A nanobody against immunity protein 8 of a polymorphic toxin system

A protein surface that mixes exposed strand backbone, hydrophobic side chains and glutamates asks a partner to pair hydrogen bonds and cover nonpolar groups without stranding a charge. Such a site lies on the target here, immunity protein 8 of a polymorphic toxin system from the Bacteroidota/Chlorobiota group. The binder is a nanobody, numbered sequentially along its chain. All structures are predicted, and the verdicts on binding are computed from them rather than measured.

Target sequence: MKKPELKYLISTELDEGELPENPDNCSVFIEANIGLEAEEGSDIFSFHVVTPSFLENDDKPRWGRGYLIIDYFSWELVEKSIQKLLRHCNGKNWDEISTQLSKELHWEFDNYKENEG

Starting nanobody: QVQLQESGGGLVQAGESLRLSCAASGGTENIHTMGWFRQAPGKEREFVASIRKFDGSPYAMDFVKGRFTISRDNSKNTLYLQMNSLKPEDTAVYYCAASYIVARDLRPEFVKYWGQGTQVTVSS

Modelled complex:
Amino acid sequence: MKKPELKYLISTELDEGELPENPDNCSVFIEANIGLEAEEGSDIFSFHVVTPSFLENDDKPRWGRGYLIIDYFSWELVEKSIQKLLRHCNGKNWDEISTQLSKELHWEFDNYKENEG
Amino acid sequence: QVQLQESGGGLVQAGESLRLSCAASGGTENIHTMGWFRQAPGKEREFVASIRKFDGSPYAMDFVKGRFTISRDNSKNTLYLQMNSLKPEDTAVYYCAASYIVARDLRPEFVKYWGQGTQVTVSS
């Protein structure tokens, strides 16, 4: 079984490692660079970190994919959450692992990677 | 503002060991990855090893794997590089590096704060 590995996390909305202006009321776009353990290379998986207070102010219905809901934004909680997801996404190859990750995250190649069926 | 202070460099003979230390102070709460780079005379600064704050997983480049071990003491906010079986080609100025980015390995553009460097000289 091969294992996914977090290569790095960034937000294009934040300066390197900074917090949002209101960490307890925010939605922050995150890109996670994930690839195979012991191999170079990674694909981009994206999601939004959102707080309950942000969702209360947005009364639109929405599906949950691509959202990580936490009480306040912290890079520690974001990293911990991603690592927990990765521990459960083992597979025989990258295709299996990326498919599992895509169930929670938005894989950069979602529209390109088409399976039969 | 984060300050990084290296120590432990010096002159040693090939085959000997050295342990480098890097004490981090200031506003370190947002430092998520720390590591070591080195720069030999006339060469580009190159990444050696890193460790993430929360995960604690170390990573080292192949050219030092098995000889160098990176570690971190969170209670002292101090980064270490244990260098064993030193070779003359390990001669360089070693730089402590700190990044706000959560990363397995560091590139210079990820580094927010650099130490002043400590000289390691390995004679044959």

In the starting model, the binder's CDR3 runs along a target strand that includes K7, Y8, L9 and I10, and reaches the loop residues E16 and G17. CDR1 and CDR2 face a target helix bearing W75, E76 and E79. Each mutant is compared with the working design, the best so far. Substitutions are always in the binder.

I101->V, in CDR3, gives a poorer predicted binder. The isoleucine rests against target I10 and E16, whereas the mutant has no reliable docked model. Valine is one carbon shorter and may fill this space less well.

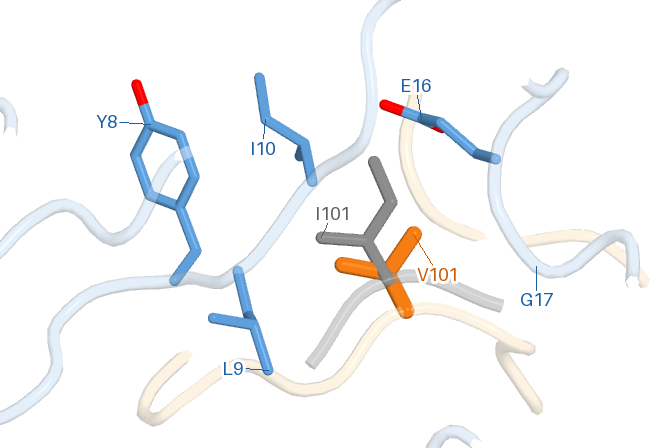
I101->V near target I10 and E16, with the old side chain gray, the new one orange and target residues blue. In every panel, a dashed line is a polar contact in that particular model; the discussion ignores those that don't recur across predictions.

R107->F, also in CDR3, is computed to be strongly unfavorable. The arginine only grazes target Y8, and the mutant cannot be placed with confidence. So slight a contact does not explain the loss.

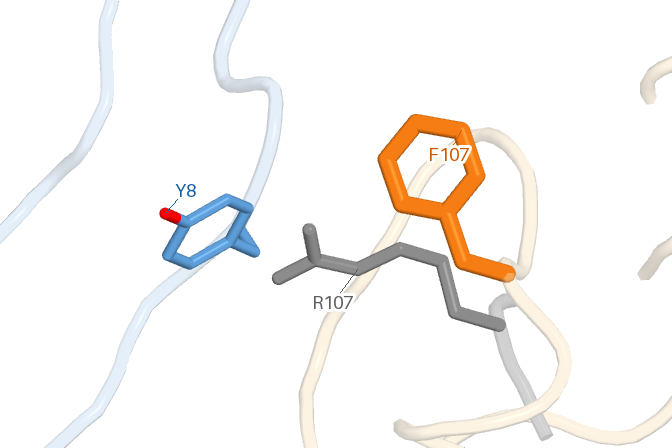
R107->F beside target Y8.

With V102->R, computed binding goes down sharply. This CDR3 valine forms a backbone hydrogen bond with target L9 and lies against L9 and E79. No dependable complex emerges with arginine, whose long, charged side chain probably fits poorly beside L9 despite the nearby glutamate.

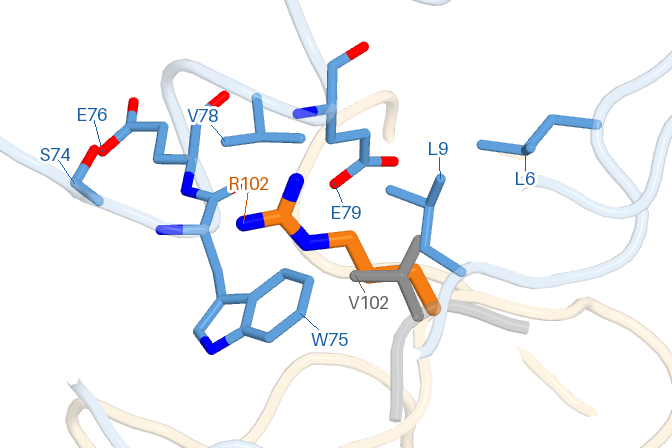
V102->R laid onto the earlier design's pose, near target L9, W75 and E79.

V102->L leaves predicted binding about level. Leucine keeps the valine's contacts and adds target W75, while target G17 trades its contact with binder Y100 for contacts with N30 and H32. A larger hydrocarbon is tolerated, but the extra reach brings no clear gain, and valine stays.

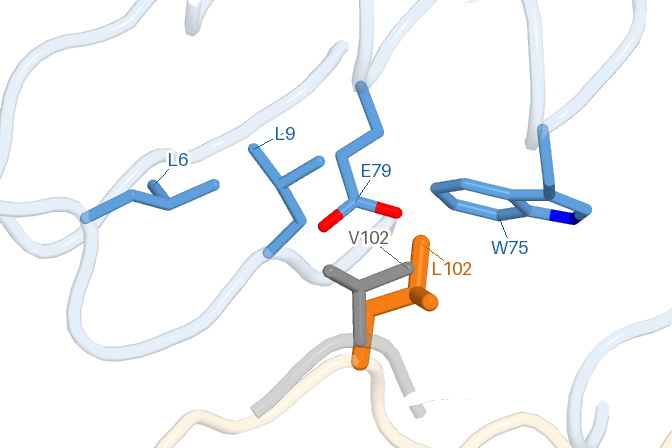
V102->L among target L6, L9, W75 and E79.

F54->R, in CDR2, underperforms badly in silico. The phenylalanine lies across target E76 and E79, and the mutant's placement is uncertain. Although two glutamates might seem to invite arginine, a flat ring covering their nonpolar stems appears to serve better.

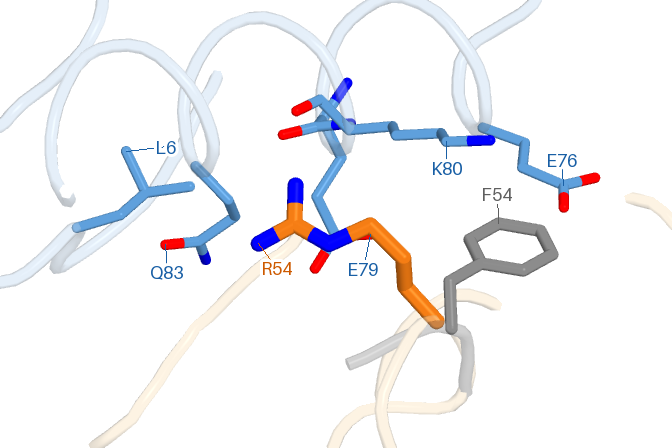
F54->R laid onto the earlier design's pose, near target E76, E79 and K80.

H32->D, in CDR1, makes a much poorer predicted binder. Histidine leans on target W75, while the aspartate mutant finds no convincing pose. The likely costs are the loss of a ring against the indole and a new negative charge near an acidic helix.

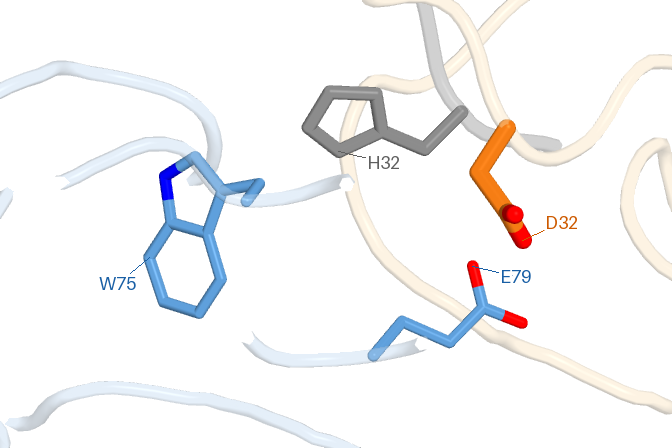
H32->D near target W75 and E79.

K112->N, late in CDR3, scores below the working design in prediction. The lysine just brushes target E16, and the mutant's binding mode is unresolved. Losing a positive charge near an acidic loop may matter, though the contact is too faint to establish this.

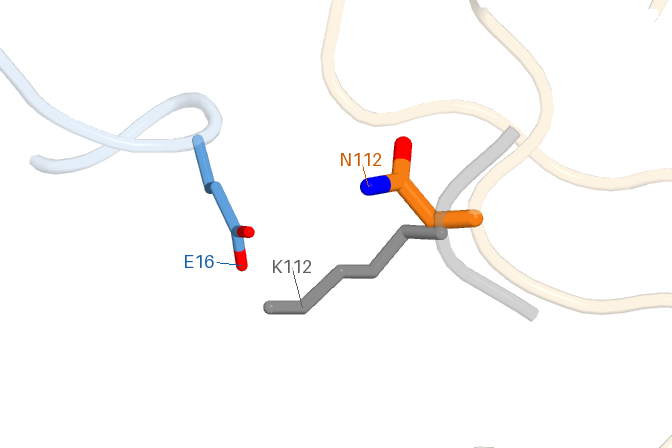
K112->N beside target E16.

H32->F gives a better predicted binder and is carried forward. Phenylalanine keeps the contact with target W75, and nearby binder N30 now touches target G17 and hydrogen bonds to its backbone. Taken with the aspartate result, this suggests that the indole prefers a nonpolar ring as its neighbor.

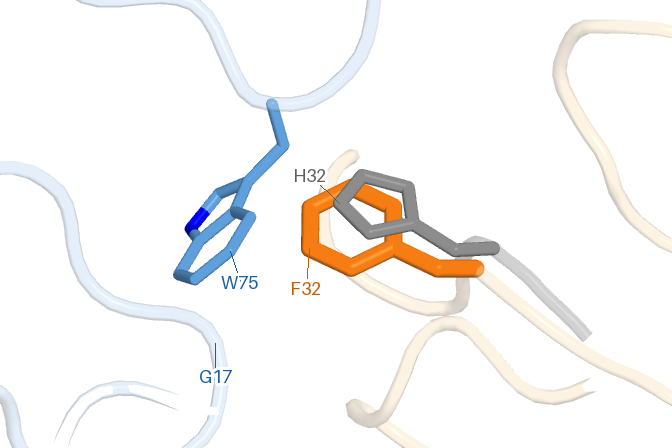
H32->F with target G17 and W75.

A103->I, in CDR3, sends computed binding far down. Alanine sits against target Y8, and with isoleucine no trustworthy complex is modelled. There may be room for little more than a methyl group where the loop hugs the strand.

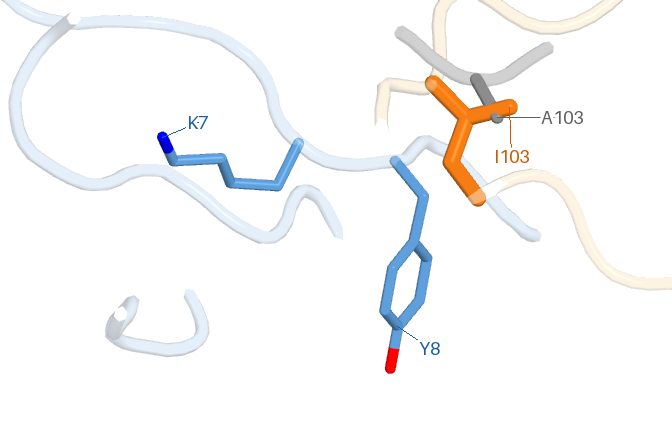
A103->I beside target K7 and Y8.

P108->E is computed to be roughly neutral and is not kept. Neither side chain makes a lasting target contact at this CDR3 position, which probably explains the tolerance. Binder I101 picks up contact with target E16, without evident benefit.

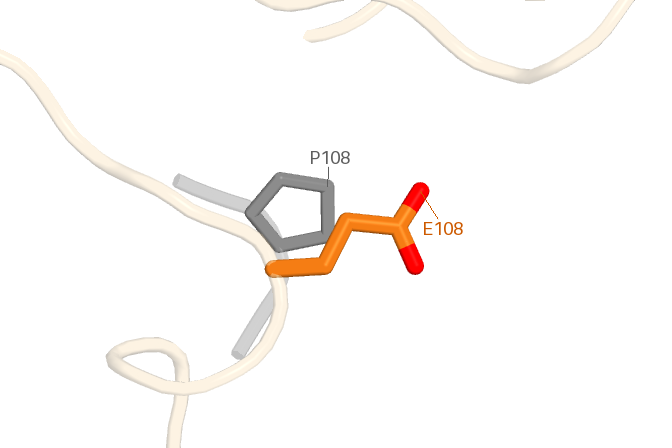
P108->E, with no target residue close enough to be drawn.

R52->K, in CDR2, underperforms the working design in silico. Both residues form a salt bridge with target E79, but the hydrogen bond from binder N30 to target G17 disappears. Charge alone seems insufficient, and arginine's longer reach and planar guanidinium may hold the binder in a better position.

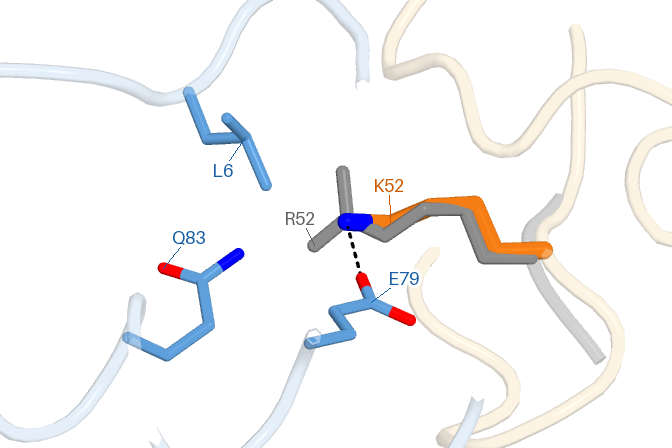
R52->K near target E79 and Q83.

With Y100->H, in CDR3, computed binding goes up, and this mutant becomes the working design. Histidine lies against target E16 and G17 as tyrosine does. Binder F54 gains contact with target E79, while the N30 hydrogen bond and the contact of A103 with target Y8 are lost. These exchanges do not clearly explain the gain, although a more polar side chain may suit the acidic loop.

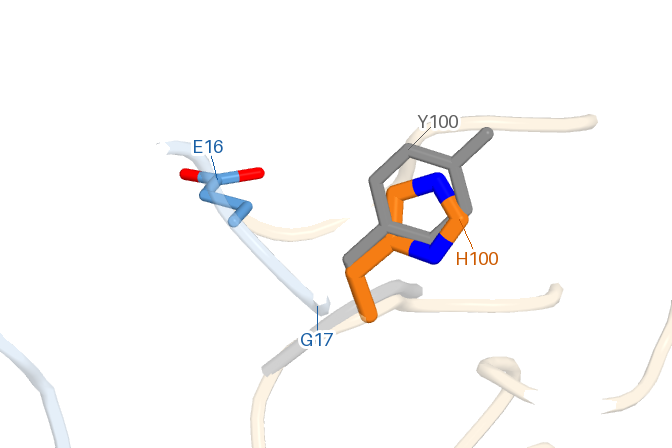
Y100->H beside target E16 and G17.

I101->V, now on the H32->F/Y100->H background, yields a poorer predicted binder. This time the model shows valine keeping target E16 but losing I10. That supports the inference that isoleucine's extra carbon is needed to reach its hydrophobic partner.

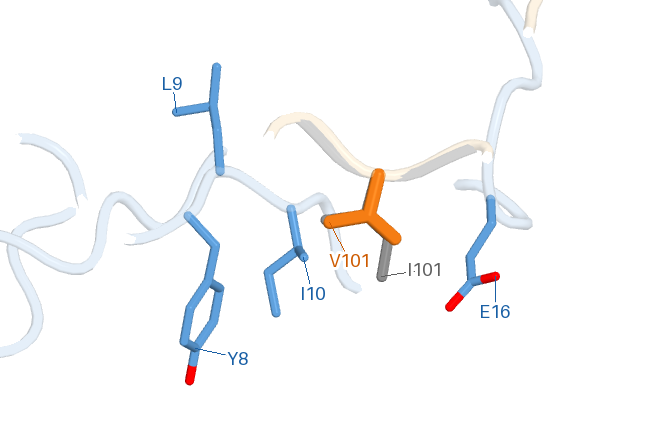
I101->V near target Y8, L9, I10 and E16.

I101->P is computed to be highly unfavorable. In place of isoleucine's contacts with target I10 and E16, there is no credible pose. Proline also lacks the reach, and its ring may distort the backbone just before the residue that pairs with target L9.

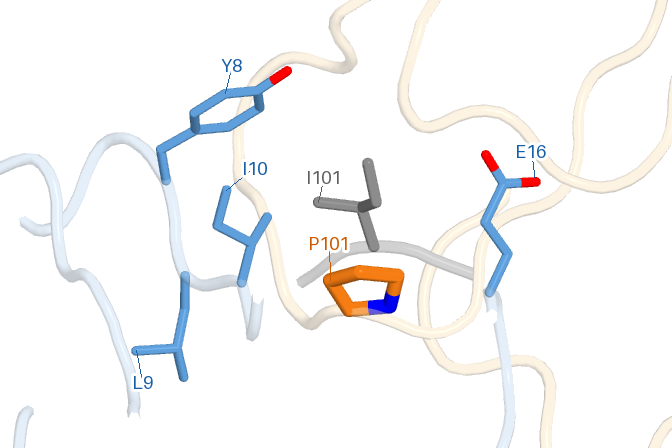
I101->P near target L9, I10 and E16.

R104->Y, in CDR3, scores about even with the working design in prediction. Arginine forms a salt bridge with target E5 and a backbone hydrogen bond with K7, whose positive charge lies close by. Tyrosine keeps the backbone bond, lies against target L6 and K7, and hydrogen bonds to E79 and Q83. Elsewhere, binder Y59 gains a hydrogen bond to target E5, while R52 and F54 lose their hold on E79. Gains and losses appear to cancel, and arginine stays.

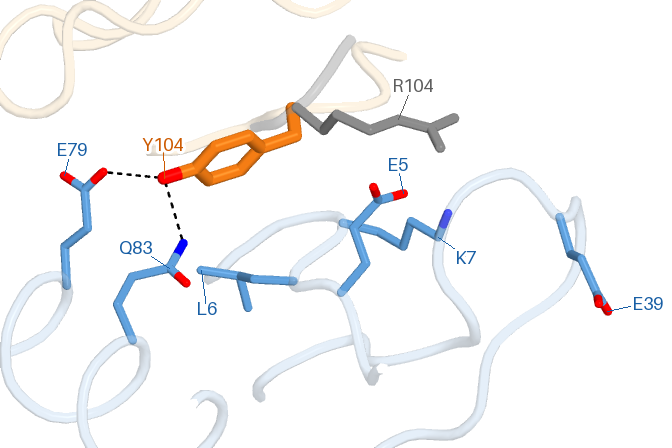
R104->Y among target E5, L6, K7, E79 and Q83.

V102->I outperforms the working design by a wide margin in silico and is adopted. Isoleucine keeps valine's contacts, including the backbone bond to target L9, and adds W75, while binder A103 regains target Y8. Leucine reaches W75 too, without benefit on the starting background, so that contact alone is an incomplete explanation. Isoleucine may succeed by combining the added reach with valine's beta branching, which favors an extended backbone.

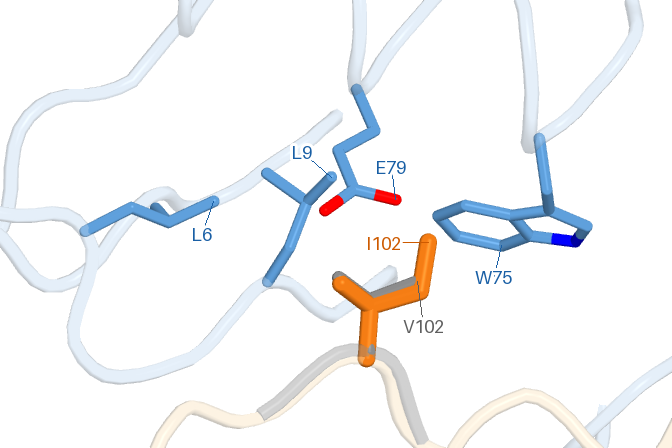
V102->I among target L6, L9, W75 and E79.

H100->K makes little difference to computed binding and is not retained. Lysine still touches target E16 and replaces histidine's packing against G17 with a backbone hydrogen bond. The salt bridge to target E5 passes from binder R104 to R52, and R104 bonds to the backbone of target E37. The position seems to accept polar side chains of quite different shapes.

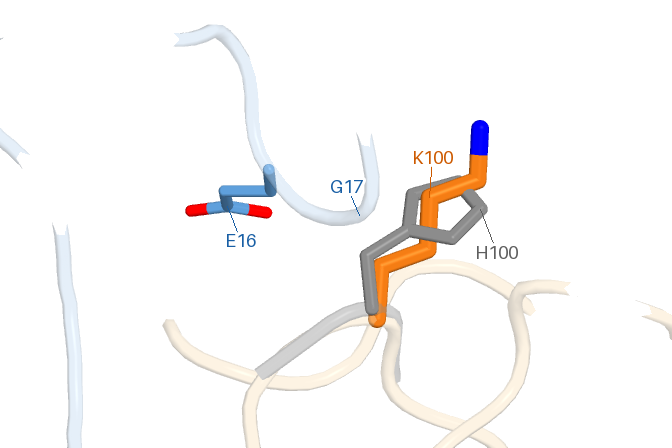
H100->K beside target E16 and G17.

The best design overall carries H32->F/Y100->H/V102->I. It is a far better predicted binder than the starting nanobody, and its interface is modelled with confidence.

Final nanobody: QVQLQESGGGLVQAGESLRLSCAASGGTENIFTMGWFRQAPGKEREFVASIRKFDGSPYAMDFVKGRFTISRDNSKNTLYLQMNSLKPEDTAVYYCAASHIIARDLRPEFVKYWGQGTQVTVSS

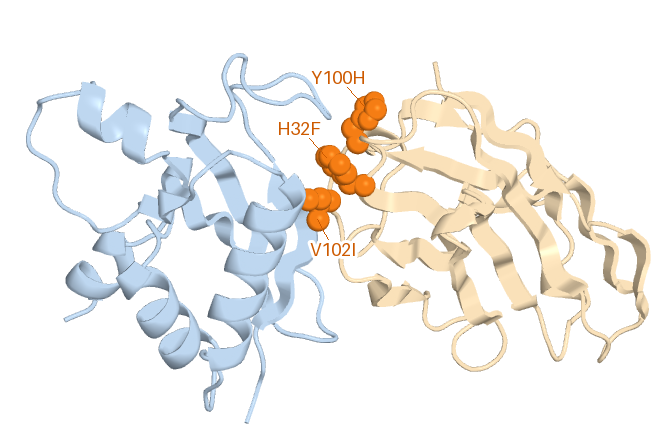
The final complex, with the target pale blue, the binder pale orange and the side chains that differ from the start as orange spheres.

For this target, the predictions favor a CDR3 that pairs its backbone with target L9 and K7 through binder positions 102 and 104. Along that stretch they prefer isoleucine at 101 to reach target I10, isoleucine at 102 against L9, W75 and E79, and a small alanine at 103 beside Y8, which binder F110 also touches. On the helix they favor phenylalanine at binder positions 32 and 54, against target W75 and E76, and arginine at 52 to pair with E79. There is more freedom at binder 100, where histidine or lysine serves, at 104, which takes arginine or tyrosine, and at 108, which takes proline or glutamate.

The computed results argue against arginine at 54 or 102, aspartate at 32, shortening or proline at 101, and bulk at 103. They also counsel care with binder R107 and K112, despite their faint contacts. Acidic as the site is, its predicted preference is for well-fitted nonpolar side chains at the center, with charges around the edge.